Client: The target is a Bacteroidota cAMP-binding domain, from CRP or a regulatory subunit of cAMP-dependent protein kinases.

Its sequence is: MAKELIDHFRNYIALDTEEAEQIMGFFQSKNCRKREELVATGTKSKFHFFVVKGCLRMFFTDQKGNEQTIQFAIENWWLTDYFAFENQMTMGFTIQALEQTNVFQITYKDQEKLLKQFPKLERYFRLIYQRAYSASQLRTKYFYDFSREEFYHHFNDNFPEFTRRIPQHILASFLNMTPEYLSEIKSKKRS

The starting nanobody is: QVQLVESGGGSVQAGGSLRLSCAASGSISSLFIAGWFRQAPGKEREGVAALLIKSGIPYYANSVKGRFTVSLDNAKNTVYLQMNSLKPEDTALYYCAAGGLGALITGRRSSMQYWGQGTQVTVSA

Here is the predicted structure of the unmutated complex.
Amino acid sequence: MAKELIDHFRNYIALDTEEAEQIMGFFQSKNCRKREELVATGTKSKFHFFVVKGCLRMFFTDQKGNEQTIQFAIENWWLTDYFAFENQMTMGFTIQALEQTNVFQITYKDQEKLLKQFPKLERYFRLIYQRAYSASQLRTKYFYDFSREEFYHHFNDNFPEFTRRIPQHILASFLNMTPEYLSEIKSKKRS
Amino acid sequence: QVQLVESGGGSVQAGGSLRLSCAASGSISSLFIAGWFRQAPGKEREGVAALLIKSGIPYYANSVKGRFTVSLDNAKNTVYLQMNSLKPEDTALYYCAAGGLGALITGRRSSMQYWGQGTQVTVSA
């Protein structure tokens, strides 16, 4: 049952039961195991993902062979490589489940059909994209304004349950630090 | 301010190659993405190839993957598009574009901050 996605839409727009049933017909459900790659860098962008339960990350592998995590998605978040998705291009990043994860997924073509049939979802997606863009601007500013220790504390203060849920080496990658340094930061009393 | 100037367009027979250049008049190092779009007569402008400026990670339209290669020469402030195995359907006006974080996040053409004037590529059968 697609209660989670429909409830999330209903935070932004009015939907009756018939509309909700029709909308869910555009989505596929997918179950992902821990460490499963939903889509790999260089492969065709196909889906826009909504997390029903679990956690996804988006990352690339740098020239030194290190995985660099740039974004996460937990319950009620959307995730894709939007440049690839919107332009029907190959993925610039890999999307991977960090734990057992359930998603709804929709193709670009089906999302365009959905928006033509239910134009009020244009408002929903505009608001969702605006929030996501604002968060990305803030993360970019943090990379310029803060030490990595300050960034950890700002991130942990705003998303404490998220930081406890993410494997430490992946959180360290996201914060651009070593796992050892992150451990040191976590063990210190904050001045 | 960045100004983008394309060059390297022209006419070629099917199966041939061309290399497009996009010279930037200012530093693009503070931008996030640069690449190439094209527009055939009567069609909407579409993405062809792009790369993340800092990491060099490429994006390719499915129709050009394996045939086209996008690259950046940081010293010359120039984005290239190597086009091999050209087909008549590659005929279009090719535009260089570059954008900041908004362009990368949204993927939308309207979020690209800078556009060149375009260079014509014509592929004859």

Consultant: All the structures and binding effects here are computed predictions, which only experiments could confirm.

Client: Numbering sequentially along each chain, is the nanobody mutant L101Q an improvement or a regression over the starting design?

Consultant: A predicted regression. L101, in CDR3, rests against S136 on a target helix. With glutamine there, the nanobody has no reliably predicted pose, so I can't describe new contacts. Perhaps the amide fails to make up for the leucine's packing. The starting design remains the current lead.

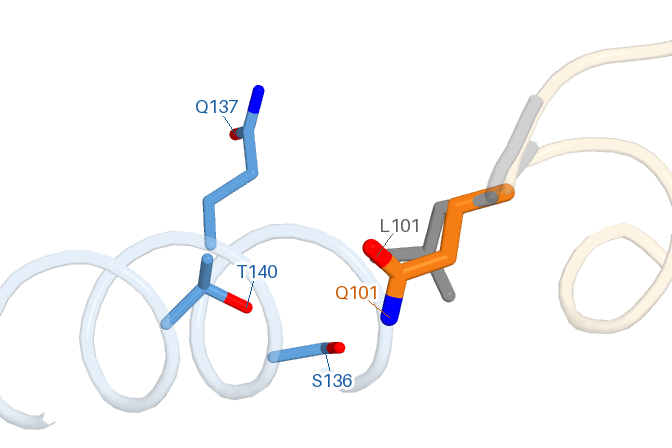
L101Q is shown near target S136, Q137 and T140, with the old side chain gray, the new one orange and target residues blue. Only one of the repeated predictions is pictured each time, with dashes for its possible hydrogen bonds; the discussion ignores those that don't recur across predictions.

Client: Would L101K+I105E be expected to raise or lower binding?

Consultant: Raise it, most likely. Before, both CDR3 residues lie against target S136, and I105 also meets target Y133. Now K101 hydrogen-bonds to target S136 and T140, and E105 to S136. This hydroxyl-bearing stretch of helix seems to suit these polar partners, though the mutant doesn't separate their contributions. The pair is carried forward in the current lead.

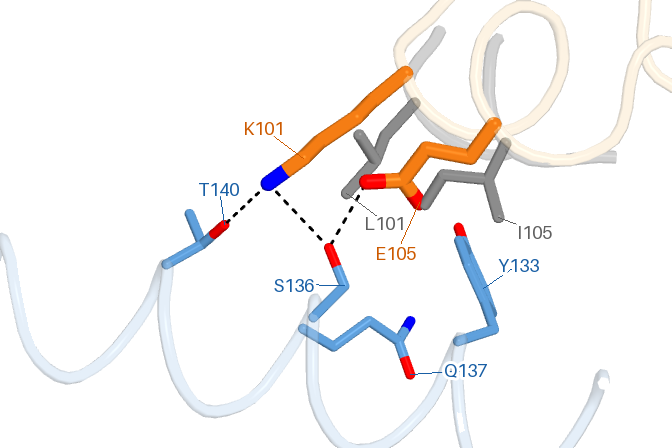
L101K+I105E is shown with target Y133, S136, Q137 and T140.

Client: With T106S, is binding tightened or loosened?

Consultant: Loosened sharply, by the look of the prediction. T106 in CDR3 only grazes target Y82 and E86, and serine similarly grazes E86 and Y129. Elsewhere, though, K101 and E105 lose their hydrogen bonds to target S136, and the G107 backbone loses its bond to target N87. New packing by nanobody F37, I57 and M112 doesn't compensate. Threonine's branched shape may help set the loop's conformation.

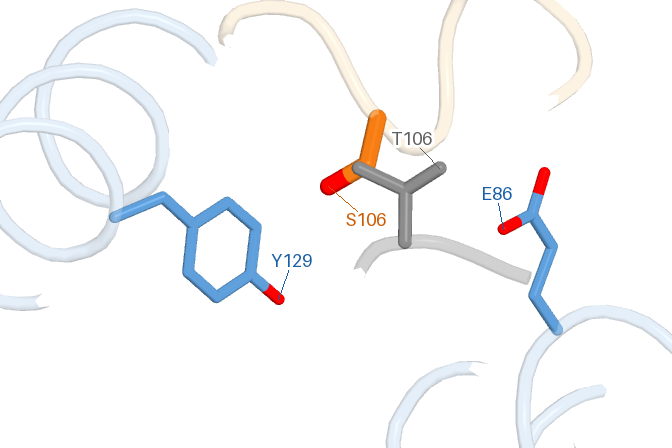
T106S is shown with target E86 and Y129, the old binder laid onto the new pose.

Client: Is E105F an improvement or a regression over the current lead?

Consultant: A regression in predicted binding. The glutamate's hydrogen bond to target S136 gives way to a ring lying against target A132 and Y133. That suggests the polar interaction is worth more at this position than added hydrophobic contact.

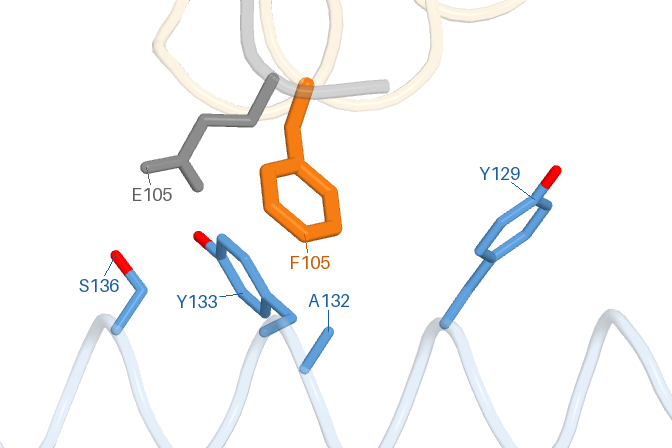
E105F is shown with target Y129, A132, Y133 and S136.

Client: Should T106H raise or lower binding?

Consultant: It is expected to lower it greatly. Threonine's light touch on target Y82 and E86 is replaced by no dependable pose at all. Since both the smaller serine and the larger histidine do badly, I suspect this position needs a particular shape.

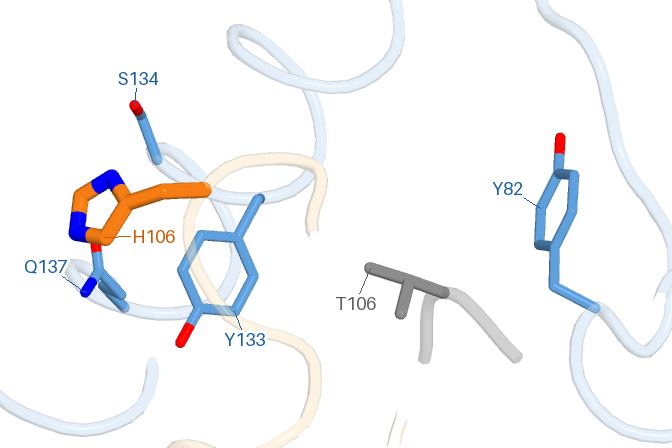
T106H is laid onto the earlier design's pose, beside target Y82, Y133, S134 and Q137.

Client: Does K101Q tighten or loosen binding?

Consultant: It loosens it, as modelled. Lysine hydrogen-bonds to target S136 and T140, whereas glutamine keeps only the bond to S136. Lysine's longer reach or its charged tip may be what lets it bridge neighbouring turns of the helix. K101 stays.

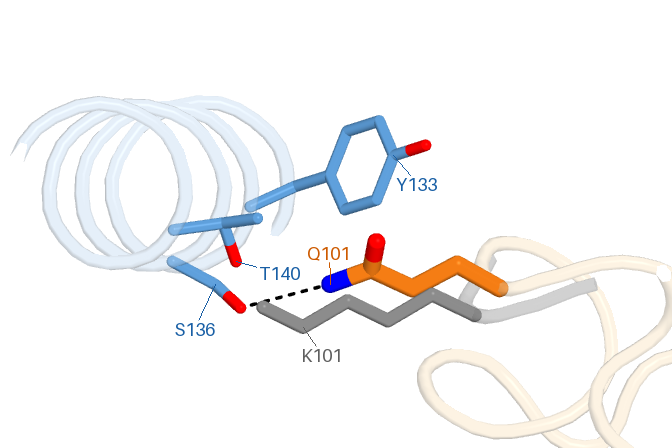
K101Q is shown with target Y133, S136 and T140.

Client: In terms of binding, is E105R a step forward or back?

Consultant: A long step back, according to the prediction. Arginine gives up the hydrogen bond to target S136 and merely brushes target Y82 and Y129. The pose shifts: K101 loses its bonds to target S136 and T140, and framework K65 stops packing against target T90, although nanobody F37, I57 and M112 gain contacts. A long, positive side chain near K101 may unsettle an arrangement that glutamate supports.

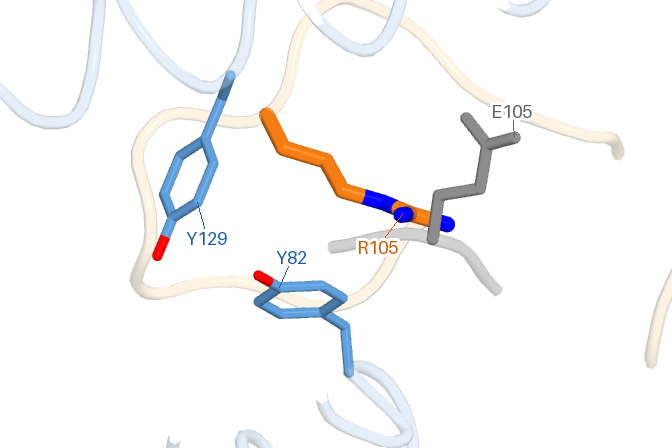
E105R is shown with target Y82 and Y129, the old binder laid onto the new pose.

Client: Relative to the current lead, would L104F raise or lower binding?

Consultant: Raise it, the predictions say. L104 in CDR3 hardly reaches target F83, while phenylalanine settles against both F83 and F93. Nanobody I57 also gains contact with target F93, and M112 with target F83. The larger ring probably fills out this aromatic patch, enough to outweigh the loss of K101's hydrogen bond to target S136 in this model. L104F joins the current lead.

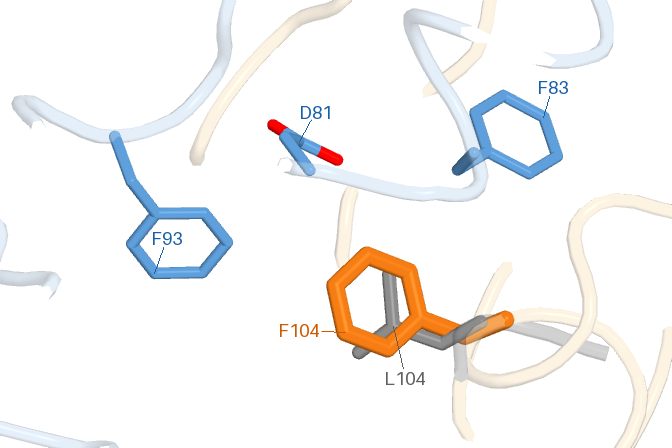
L104F is shown with target D81, F83 and F93.

Client: With F32A, is binding tightened or loosened?

Consultant: Tightened, going by the prediction. Neither phenylalanine nor alanine at this CDR1 position makes a consistent contact with the target, so the contacts don't explain the gain. An indirect effect on the loops is possible, but that is a guess. The current lead now includes F32A.

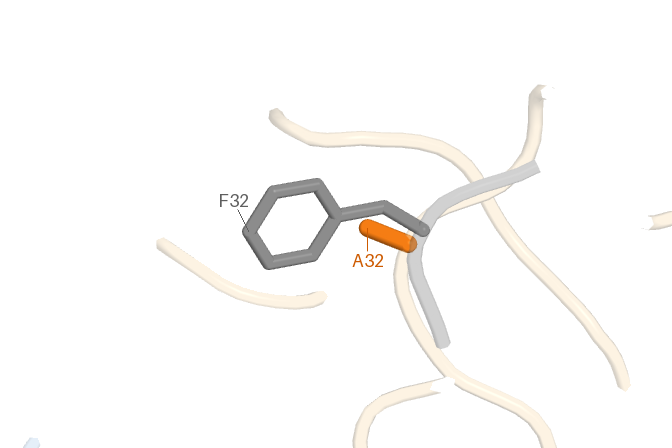
F32A is shown with no target residue close enough to be drawn.

Client: Is Y59S an improvement or a regression?

Consultant: A severe predicted regression. Y59 in CDR2 hydrogen-bonds to target D81 and nestles among D81, F83, A84, M89, M91 and G92. The serine mutant can't be placed on the target with confidence. Serine keeps a hydroxyl, but presumably can neither reach as far nor fill the space the ring leaves.

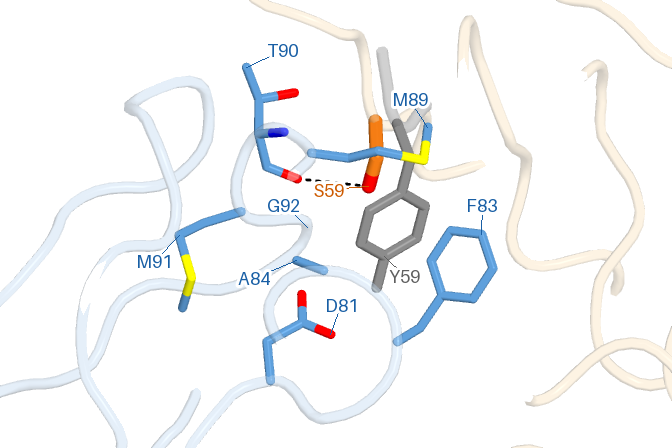
Y59S is shown with target D81, F83, A84, M89, T90, M91 and G92.

Client: Would I57W+T106M be expected to raise or lower binding?

Consultant: Lower it, most likely by a lot. In the current lead, I57 in CDR2 sits against target F60, G92 and F93, while T106 skims target Y82 and E86. The mutant yields no trustworthy pose. Tryptophan may be too bulky, or methionine may disturb CDR3, and the blame can't be divided.

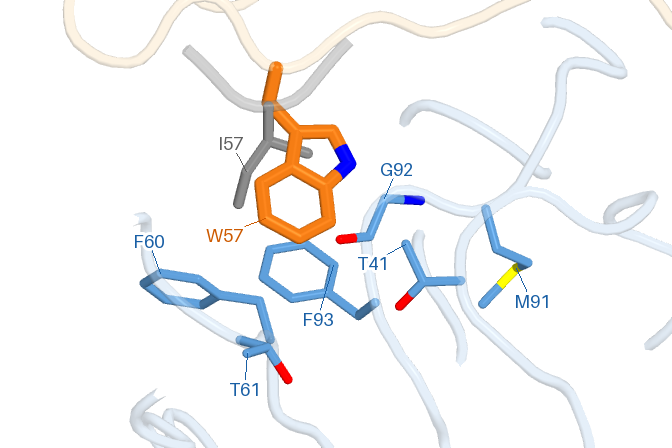
I57W is shown with target T41, F60, T61, M91, G92 and F93.

Client: And with I57M, is binding tighter or looser?

Consultant: Much looser, as computed. Methionine keeps the contacts with target G92 and F93 but loses F60. Hydrophobicity alone seems insufficient here; isoleucine's compact, branched shape probably fits the patch better than a flexible chain.

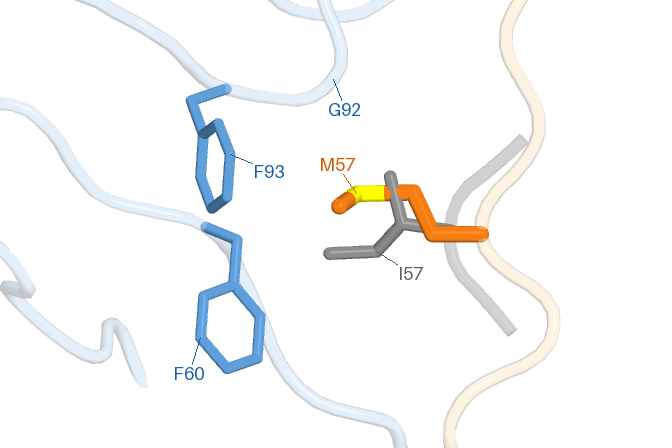
I57M is shown with target F60, G92 and F93.

Client: Does T106F improve on the current lead or fall behind it?

Consultant: It falls far behind in predicted binding, and no convincing pose emerges. Threonine's marginal contacts with target Y82 and E86 hardly account for that. As with serine and histidine, a role in shaping CDR3 is the plausible inference.

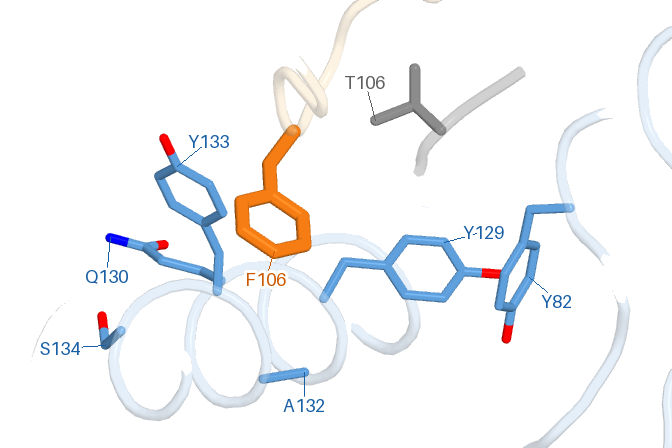
T106F is laid onto the earlier design's pose, with target residues including Y82, Y129 and Y133.

Client: Would A103N+G107R raise or lower binding?

Consultant: Lower it steeply, by the prediction. In CDR3, A103 just brushes target F83, and the G107 backbone hydrogen-bonds to target N87. The mutant's placement is too uncertain to read contacts from. Both substitutions enlarge small residues, so crowding or backbone strain is plausible, but either could be responsible.

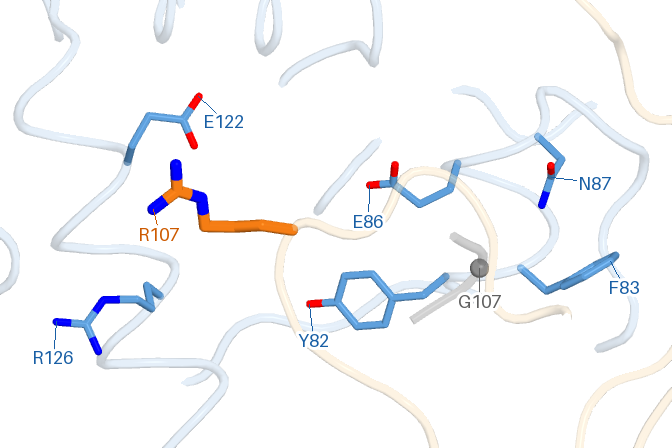
G107R is laid onto the earlier design's pose, with target residues including F83, E86 and N87.

Client: With Y59R+G107V, is binding tightened or loosened?

Consultant: Greatly loosened, in the prediction, with no reliable pose. Arginine replaces the ring that lies among target F83, M89 and M91 and the hydroxyl that bonds to D81. Valine may restrict the backbone that reaches target N87. Y59S suggests that losing the tyrosine could be enough, so the effect of G107V is unresolved.

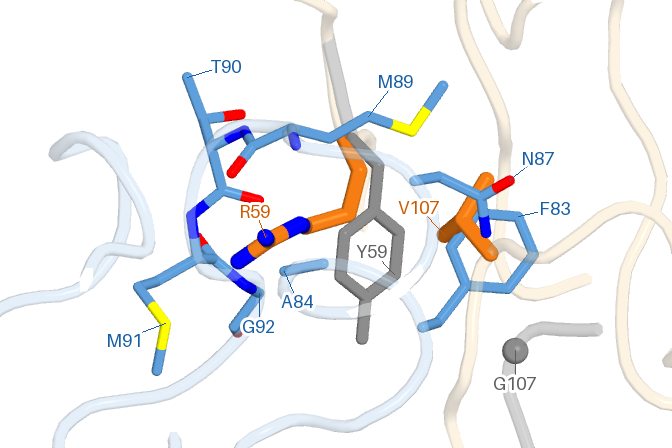
Y59R+G107V is laid onto the earlier design's pose, with target residues including F83, N87, M89 and M91.

Client: Is L52F an improvement or a regression?

Consultant: A large computed regression. L52 in CDR2 leans on target F93, and with phenylalanine the nanobody finds no well-defined position. Nanobody I57 and F104 already meet that same residue, so there may be no room for another ring.

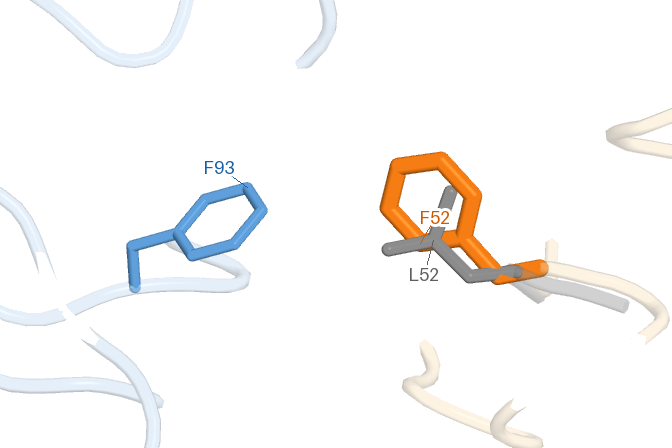
L52F is shown with target F93.

Client: Would you expect I57P to raise or lower binding?

Consultant: I'd expect it to lower binding substantially. Proline keeps target G92 and picks up T41, but loses both F60 and F93. It also constrains the backbone. Like I57M, it gives up target F60, which suggests that this contact matters.

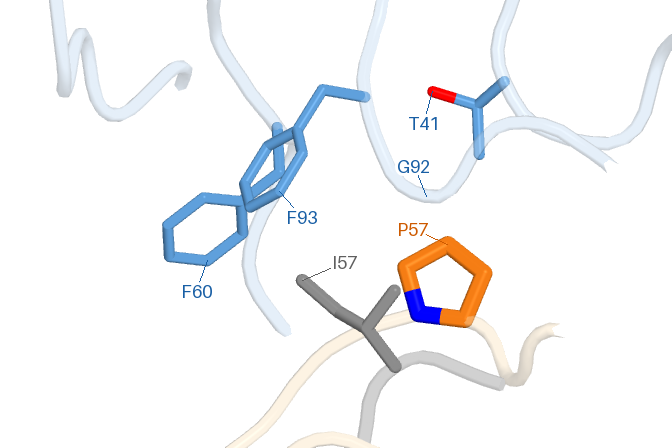
I57P is shown with target T41, F60, G92 and F93.

Client: Does A103G tighten or loosen binding?

Consultant: It loosens modelled binding a great deal. Alanine's faint contact with target F83 disappears, and the effect spreads: F104 comes away from target F83 and F93, and G107 loses its backbone bond to target N87. Nanobody F37 gains contact with N87 without making up the difference. Glycine probably leaves the loop too flexible to hold F104 in place.

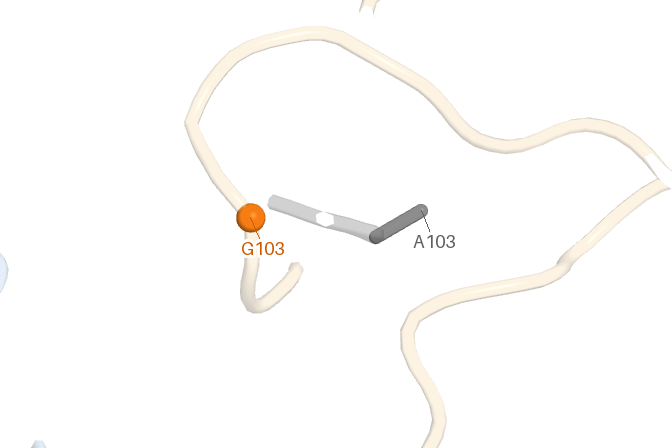
A103G is shown with no target residue near enough to be drawn.

Client: Which design comes out best overall?

Consultant: The one carrying F32A+L101K+L104F+I105E. It is predicted to bind far better than the starting nanobody, and its interface is modelled with confidence.

Its sequence is: QVQLVESGGGSVQAGGSLRLSCAASGSISSLAIAGWFRQAPGKEREGVAALLIKSGIPYYANSVKGRFTVSLDNAKNTVYLQMNSLKPEDTALYYCAAGGKGAFETGRRSSMQYWGQGTQVTVSA

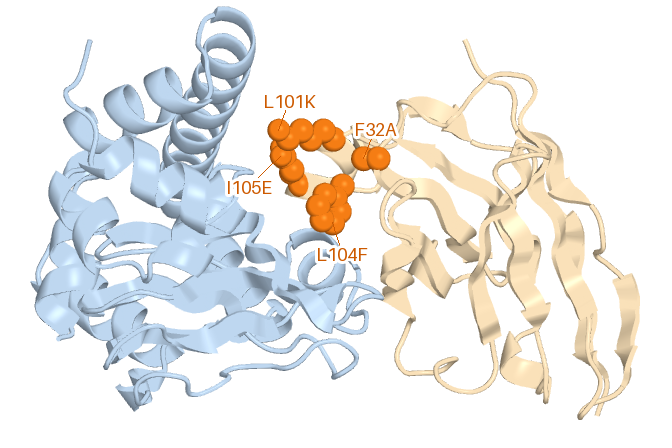
The whole final complex is shown with the target pale blue, the binder pale orange and the side chains that differ from the start as orange spheres.

Client: So what does this target want from a binder?

Consultant: The predictions favor closely fitted hydrophobic cover over target F83, F93 and F60. On the nanobody, that means tyrosine at 59, packing around target F83 and hydrogen-bonding to D81; phenylalanine at 104, spanning F83 and F93; isoleucine at 57, reaching F60 and F93; and leucine at 52 beside F93. Nanobody I33, A50 and M112 complete the cover of F83. The framework contributes too, though no mutant tests it: Y60 makes backbone hydrogen bonds with target T90, K65 bonds to the backbone of target G42, and N62 rests on target K44.

At the target helix bearing S136, they favor lysine at 101 with glutamate at 105. The individual bonds are less certain, because they vary between models. In the final one, K101 again bonds to target S136, while its bond to T140 and the E105 bond are absent. Alanine is preferred to phenylalanine at 32, for reasons the contacts don't reveal.

They argue against removing the ring at 59, putting a ring at 52, replacing the branched side chain at 57, or using glutamine at 101 and phenylalanine or arginine at 105. G107 is worth keeping for its backbone bond to target N87, although it is only ever changed alongside another residue. They also favor leaving A103 and T106 alone: these scarcely meet the target, yet appear to hold CDR3 in the shape its contacts depend on.